The binder covers a patch of bacterial dTDP-4-dehydrorhamnose 3,5-epimerase where a valine-rich strand lies beside a short helix and a loop that carry glutamates. The binder is a nanobody, with binding loops CDR1, CDR2 and CDR3. All structures and binding effects here come from computation rather than measurement.

Target sequence: MEIIEPAMQATAIEGLYVITPKQVTDERGTIRELVRRSWLEERGLVSSFAQANNTLTHKGAVRGLHAEAMTKLVTVVFGRVFGAYVDIREGSATRGQVVTVEITPGTMVLVPQGVCNGFQALEESEYLYFFDREWTAGMPGSALAPLDPELGIEWPIPVDVDNRAMISEKDLNAPRYSAVRGA

Starting binder: QVQLVESGGGVVQPGRSLRLSCAASGSISNIFLMGWYRQAPGKQRELVASILPKNDDTNYADSVKGRFTISRDNSKNTMYLQMNSLKPEDTAVYYCYARVKTKGIRFVGVVPIYWGQGTQVTVSS

Numbering runs sequentially along each chain, not by an antibody scheme. Residues belong to the binder unless marked as the target's. Each mutant is built on the baseline, the best design so far, and its mutations carry forward only if it replaces that baseline.

Problem: Gly109 makes a backbone hydrogen bond with target Thr100, while Lys101, Thr102 and Val108 only graze the target. Is Lys101Arg/Thr102Arg/Val108Gly/Gly109Thr predicted to strengthen the binder's hold?

Solution: No, predicted binding stays roughly where it was, and the baseline stands. Arg101 forms a salt bridge with target Glu154 and bonds to the backbone of target Gly152. Gly108 and Thr109 both bond to target Thr100, while Arg102 finds no lasting partner. Hydrogen bonds lost at Ser50 and Phe107 may offset these gains.

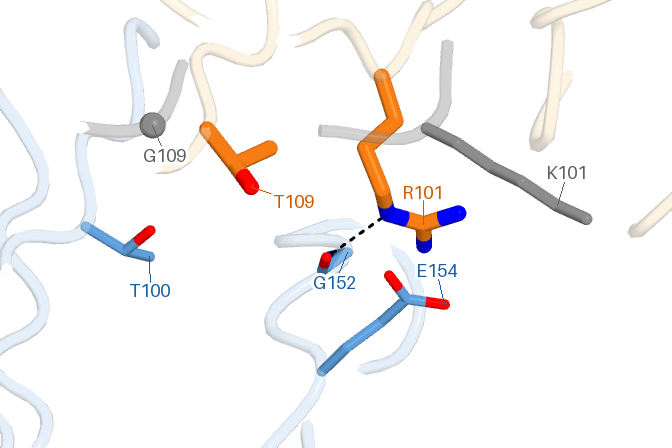
Gly109Thr and Lys101Arg beside target Thr100, Gly152 and Glu154, with old side chains gray, new ones orange and target residues blue. Dashes in these pictures mark polar contacts in a single prediction; the text follows the consensus of the predictions, so the two can differ.

Problem: Arg99 bonds to the backbone of target Gly96 and Glu150, Phe107 and Gly109 pair with the target strand, and Tyr97 has no steady partner. How does Tyr97Phe/Arg99Glu/Phe107His/Gly109Leu alter predicted recognition of the target?

Solution: Predicted recognition worsens greatly, and no reliable complex emerges. Placing a negative charge near target Glu150 is a plausible cause, though the four mutations cannot be separated here.

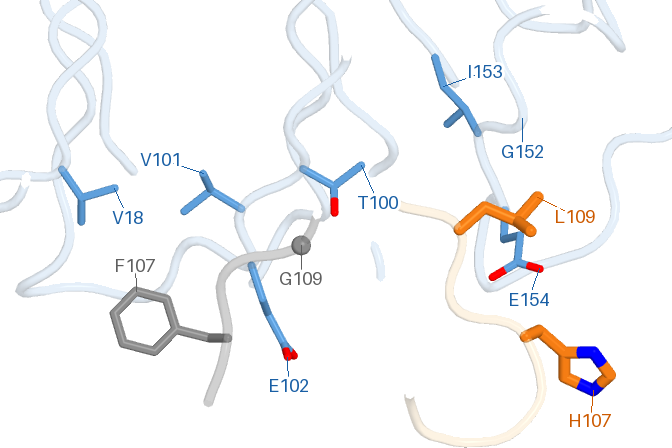
Phe107His and Gly109Leu overlaid on the baseline complex, near target Val18, Thr100, Val101 and Glu102.

Problem: Phe107 rests against target Val18, Val101 and Thr107. You need a binder at least as good as the baseline. Is Phe107His alone expected to clear that bar?

Solution: No, its predicted binding falls short. His107 keeps the backbone bond to target Glu102 but loses the side-chain packing. A smaller, more polar ring probably suits this largely hydrophobic patch less well.

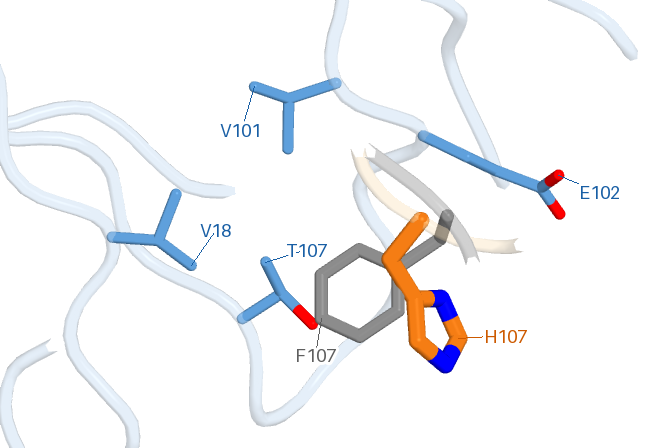
Phe107His among target Val18, Val101, Glu102 and Thr107.

Problem: Arg99 reaches the backbone of both target Gly96 and target Glu150. Does Arg99Val strengthen modelled binding?

Solution: No, modelled binding gets much weaker, with no dependable placement of the binder. Valine's side chain is short and cannot donate hydrogen bonds, which suggests that arginine's link between the target's strand and helix anchors the interface.

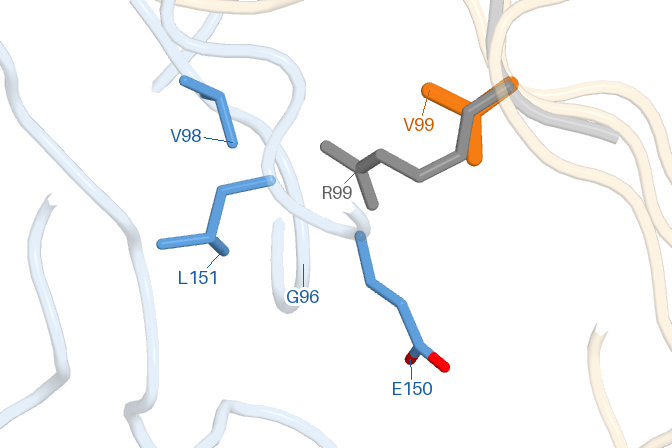
Arg99Val overlaid on the baseline complex, near target Gly96, Val98, Glu150 and Leu151.

Problem: Phe32 lies across target Glu150, Leu151 and Gly152, and Val108 skims the strand. Val110 meets target Ala12, and Ile113 meets target Gly96. Is Phe32Leu/Val108Thr/Val110Tyr/Ile113Val predicted to tighten the binder's hold?

Solution: No, predicted binding is far weaker, and the arrangement is too uncertain to read contacts from. Tyrosine may crowd target Ala12, or the smaller residues at 32 and 113 may leave gaps.

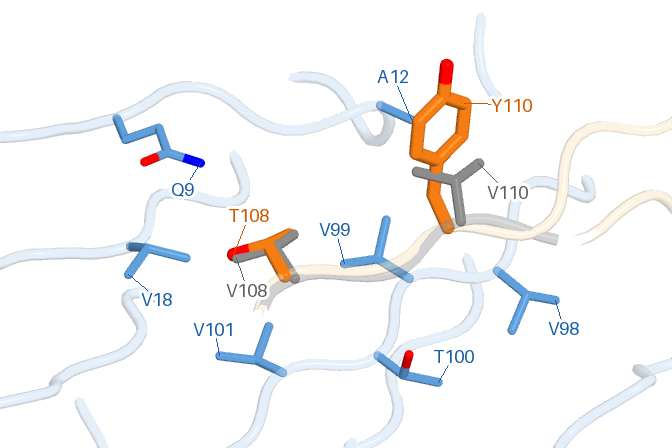
Val110Tyr and Val108Thr near target Ala12, Val18 and the strand from Val98 to Val101.

Problem: Ser50, in CDR2, hydrogen-bonds to target Glu150. How does Ser50His alter computed recognition?

Solution: Computed recognition worsens. His50 only brushes that glutamate, and although Arg99 now leans on it, Phe32 and Phe107 lose some packing. The bulkier ring may nudge the binder out of its close fit.

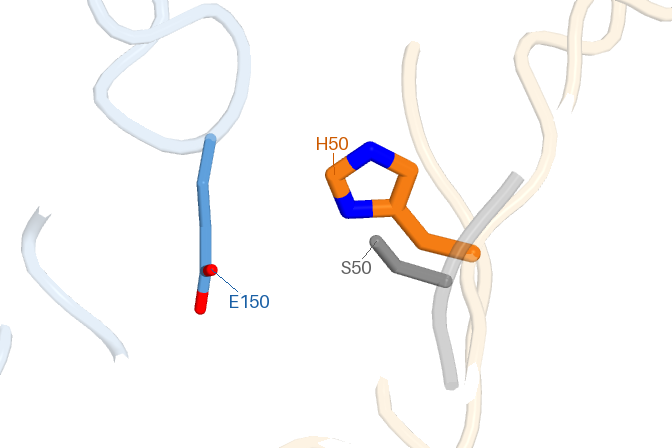
Ser50His beside target Glu150.

Problem: Leu33, in CDR1, sits against target Glu150. Is Leu33Phe predicted to be at least as good as the baseline?

Solution: Yes, it is predicted to surpass the baseline, and it takes its place. Phe33 still covers target Glu150, which gains hydrogen bonds from Tyr37 and Tyr97 and packing from Arg99, while losing its bond to Ser50. The benefit may come from this rearrangement around the glutamate.

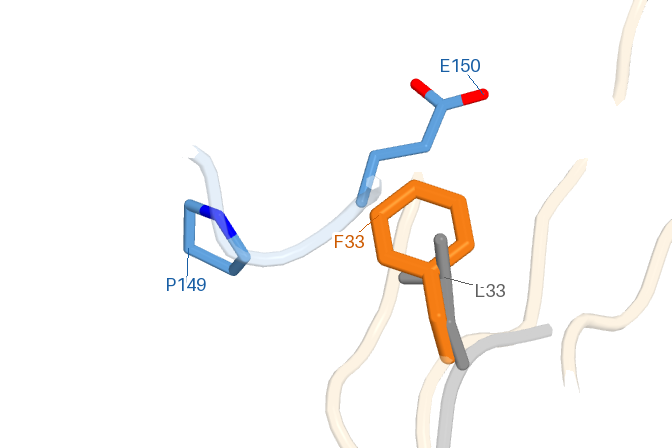
Leu33Phe beside target Pro149 and Glu150.

Problem: Phe33 contacts target Glu150, while Ile105 and Pro112 in CDR3 have no lasting target contact. Does Phe33Leu/Ile105Gly/Pro112Ser strengthen predicted binding?

Solution: Yes, predicted binding strengthens, and all three mutations enter the baseline. Ser112 hydrogen-bonds to target Gln97, Leu33 still meets target Glu150, and Gly105 stays free. Lys101 gains a salt bridge to target Glu154, although Phe32, Leu52 and Tyr97 each give up a contact. Since phenylalanine was favored at 33 on its own, the gain probably comes from the other mutations, perhaps through serine's new bond or a more flexible loop.

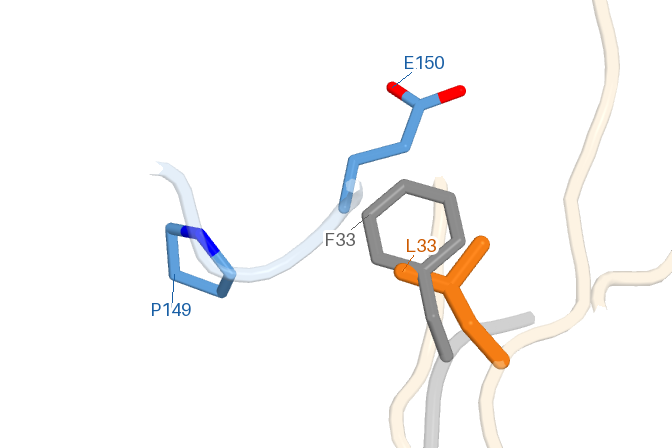
Phe33Leu beside target Pro149 and Glu150.

Problem: Leu33 touches target Glu150, with which Arg99 now also forms a salt bridge. Phe107 lies against target Glu102, and Ile113 against target Gly96. Is Leu33Lys/Arg99Trp/Phe107Tyr/Ile113Glu expected to strengthen the binder's hold?

Solution: No, the expected hold is far weaker, and no trustworthy complex forms in the model. Tryptophan is bulky and lacks arginine's charge, so position 99 is a likely contributor, though not necessarily the only one.

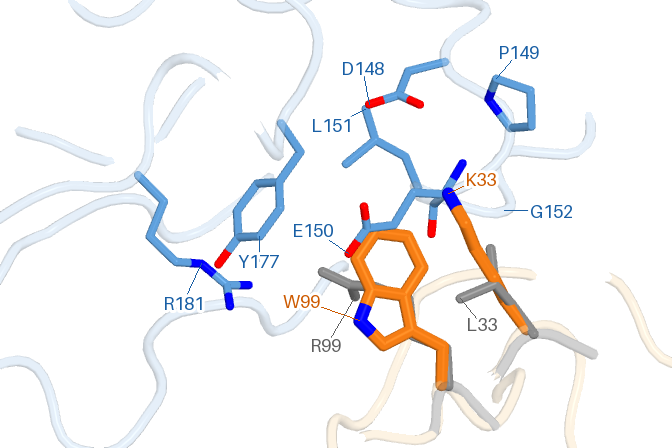
Arg99Trp and Leu33Lys overlaid on the baseline complex, near target Asp148 to Gly152, Tyr177 and Arg181.

Problem: Phe32, Leu33 and Tyr97 surround target Glu150, and Lys101 pairs with target Glu154. How does Phe32Gly/Leu33Ile/Tyr97Asn/Lys101Thr alter modelled recognition?

Solution: Modelled recognition worsens sharply, and the binder sits differently. Ile33 now meets target Thr94 and Gln97, while the other three new residues find no steady partner. Removing two aromatic rings and a positive charge probably dismantles the surface that fits the glutamates.

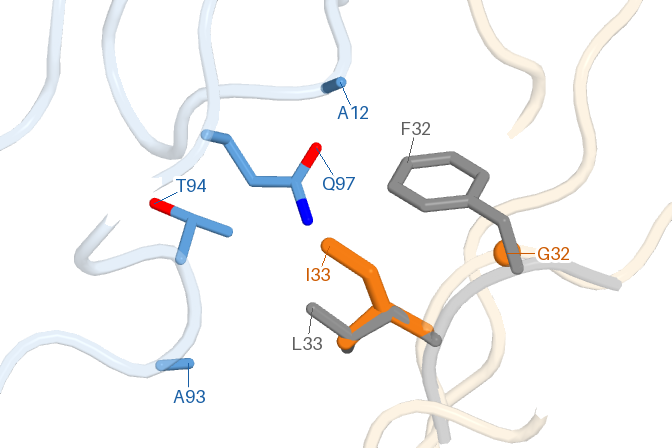
Leu33Ile and Phe32Gly with the two binders overlaid, near target Ala12, Ala93, Thr94 and Gln97.

Problem: Lys101 contacts target Gly152 and Glu154. Along the strand, Phe107 bonds to target Glu102, Val108 makes only glancing contact, and Gly109 bonds to target Thr100. Is Lys101Arg/Phe107Ile/Val108Ile/Gly109Thr predicted to clear the bar set by the baseline?

Solution: Yes, its predicted binding surpasses that bar, and it becomes the baseline. Arg101 keeps the salt bridge and adds a bond to the backbone of target Gly152. Both isoleucines press against target Val101, and the backbone pairing survives. Isoleucine and threonine branch close to the backbone and favor extended strands, which may help. Arg101 and Thr109 also appeared in the first mutant without a net gain, so their neighbors probably matter.

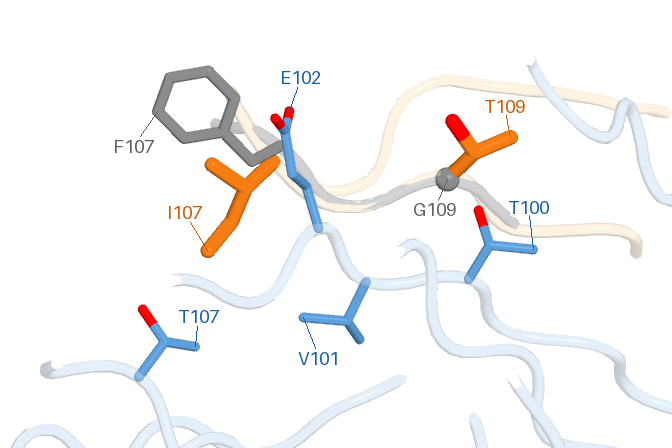
Phe107Ile and Gly109Thr beside target Thr100, Val101, Glu102 and Thr107.

Problem: Arg101 engages both the backbone of target Gly152 and the charge of target Glu154. Does Arg101Asn strengthen computed binding?

Solution: No, computed binding gets much weaker. Asn101 hardly reaches either residue. Asparagine can form hydrogen bonds but is short and neutral, so this position appears to need length and positive charge.

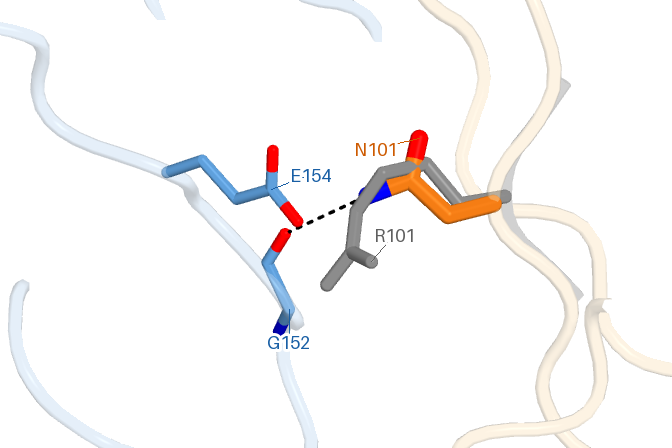
Arg101Asn beside target Gly152 and Glu154.

Problem: Val100 lies between two CDR3 arginines and has no regular contact with the target. Is Val100Thr predicted to strengthen the binder's hold?

Solution: No, predicted binding stays about where it was, and the baseline keeps valine. Threonine finds no partner either, and its similar shape probably leaves the loop undisturbed.

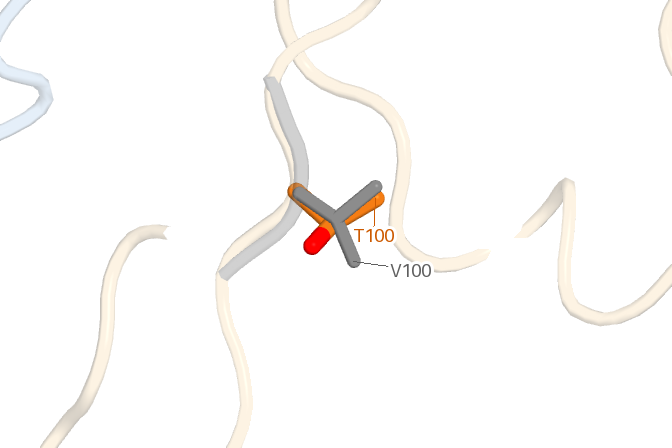
Val100Thr, with no target residue near enough to draw.

Problem: Val110 rests on target Ala12, while Ile28 and Thr102 have no stable target contacts. How does Ile28Val/Thr102Glu/Val110Thr alter predicted recognition?

Solution: Predicted recognition worsens. Thr110 still meets target Ala12, the other two remain unengaged, and Ile107 shifts its packing from target Val101 to target Glu102. These small changes do not clearly explain the loss, though an added negative charge near an acidic surface could contribute.

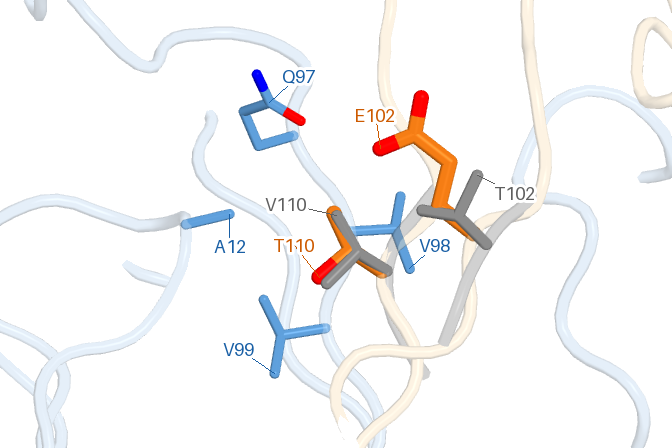
Val110Thr and Thr102Glu, shown with target Ala12, Gln97, Val98 and Val99.

Problem: Leu33 and Tyr97 flank target Glu150, Ile108 touches target Val101, and Thr109 pairs with target Thr100. Is Leu33Pro/Tyr97Gly/Ile108His/Thr109Val expected at least to match the baseline?

Solution: No, it is expected to fall far short, with no well-defined way to bind. Proline restricts the backbone and glycine removes a whole side chain, so the binder's local shape may suffer along with its packing.

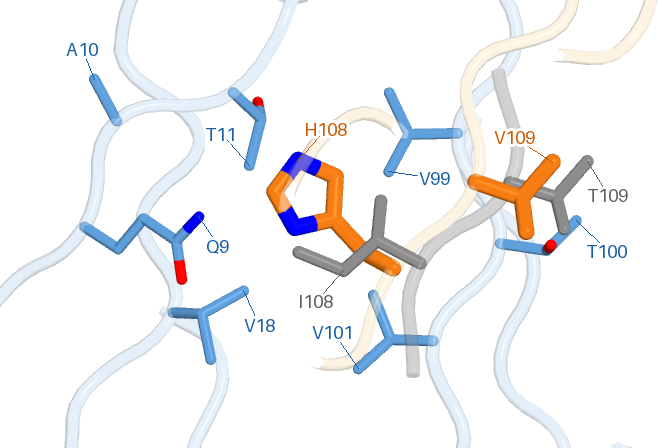
Ile108His and Thr109Val near target Gln9, Val18, Val99, Thr100 and Val101.

Problem: Arg99 bonds to the backbone of target Gly96 and Glu150, and also pairs with the latter's charge. Does Arg99Lys strengthen predicted binding?

Solution: No, predicted binding gets far weaker. Lys99 keeps the salt bridge and hydrogen bond to target Glu150 but loses the packing there and the bond to target Gly96. Tyr37, Gln44 and Ser112 lose contacts too. Charge alone seems insufficient, probably because arginine's broad, flat tip can bond in several directions and span both target segments.

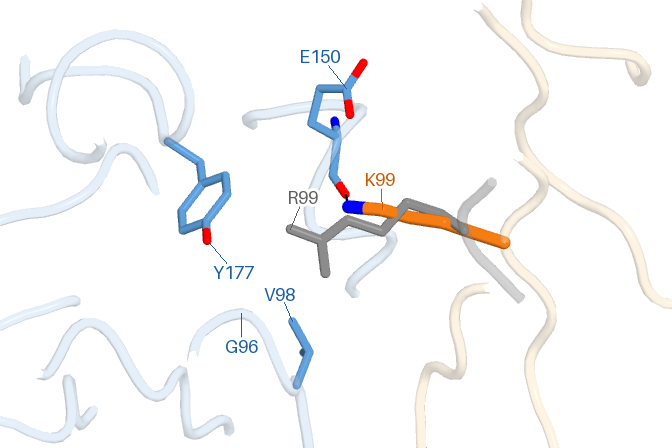
Arg99Lys among target Gly96, Val98, Glu150 and Tyr177.

Problem: Phe32 and Arg101 meet target Gly152, Arg101 also pairs with target Glu154, and Tyr97 and Arg99 hold target Glu150. Does Phe32Tyr/Tyr97Lys/Arg99Gly/Arg101Lys strengthen the modelled hold?

Solution: No, modelled binding is much weaker, and the binder relocates. Tyr32 lands on target Ala12, which Lys101 just grazes, Lys97 pairs with target Glu14, and Gly99 has no steady partner. Losing Arg99 is a likely cause, given the single mutations at that position.

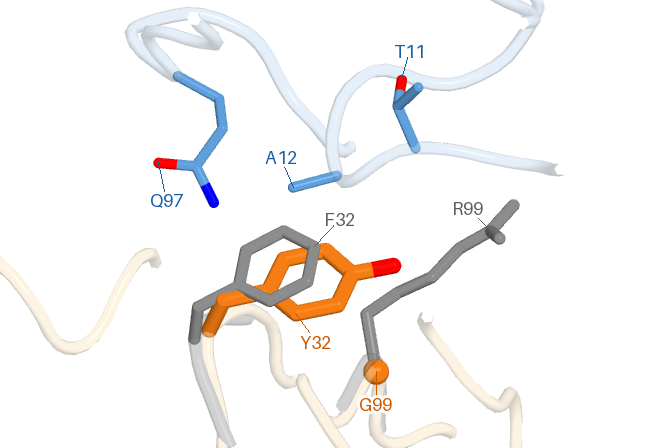
Phe32Tyr and Arg99Gly with the two binders overlaid, near target Thr11, Ala12 and Gln97.

Problem: Arg99 links target Gly96 and Glu150, Val111 pairs with target Val98 and touches target Gly152, and Ile113 covers target Gly96. How does Arg99Gln/Val111Ile/Ile113Gln alter computed recognition?

Solution: Computed recognition worsens greatly, leaving no credible bound arrangement. Glutamine lacks arginine's charge and reach, which may be explanation enough, although the other two mutations could add to the loss.

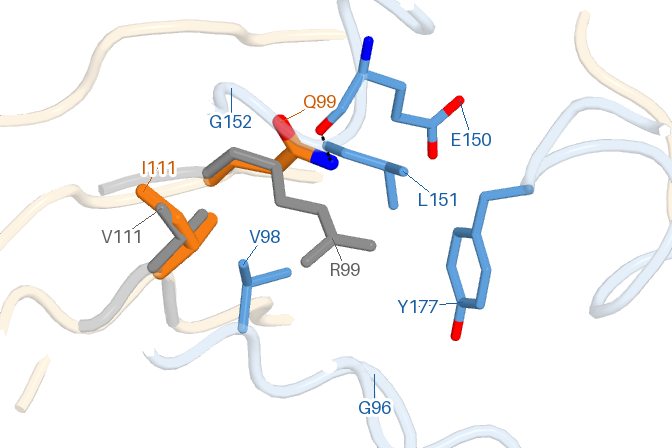
Val111Ile and Arg99Gln near target Gly96, Val98, Glu150 and Gly152.

The best design overall is the baseline set by Lys101Arg/Phe107Ile/Val108Ile/Gly109Thr. It also inherits Ile105Gly/Pro112Ser, and position 33 is back to leucine, so every net change lies in CDR3. It is predicted to bind far better than the starting binder, with a confidently modelled interface.

Final binder: QVQLVESGGGVVQPGRSLRLSCAASGSISNIFLMGWYRQAPGKQRELVASILPKNDDTNYADSVKGRFTISRDNSKNTMYLQMNSLKPEDTAVYYCYARVRTKGGRIITVVSIYWGQGTQVTVSS

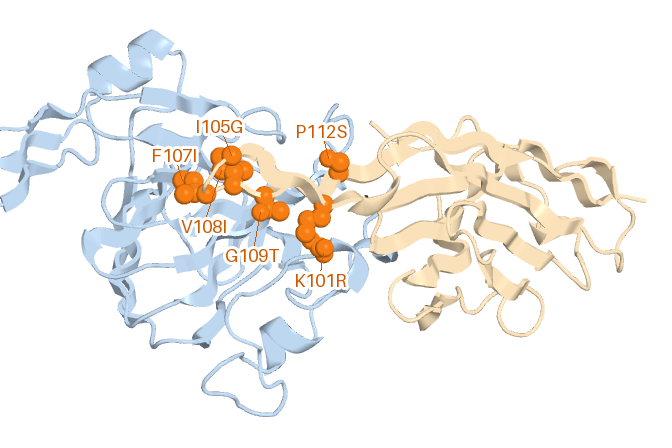
The whole final complex, with the target pale blue, the binder pale orange and side chains that differ from the start as orange spheres.

For this target, the predictions most clearly favor two arginines. Arg99 joins target Gly96 to target Glu150, and even lysine is a poor substitute. Arg101 joins target Gly152 to target Glu154, where lysine can make the salt bridge but asparagine is costly.

They also favor a CDR3 that pairs backbone to backbone with the target strand through positions 107, 109 and 111. Hydrophobic side chains at 107, 108, 110, 111 and 113 supply packing, and serine at 112 adds a hydrogen bond, although among these only 107 is tested alone. Around target Glu150 and Gly152, the favored designs keep aromatic rings at 32 and 97 and leucine or phenylalanine at 33.

The predictions argue against replacing Arg99, putting a short neutral residue at 101, placing histidine at 50 or 107 and, less certainly, stripping away the side chains that surround target Glu150.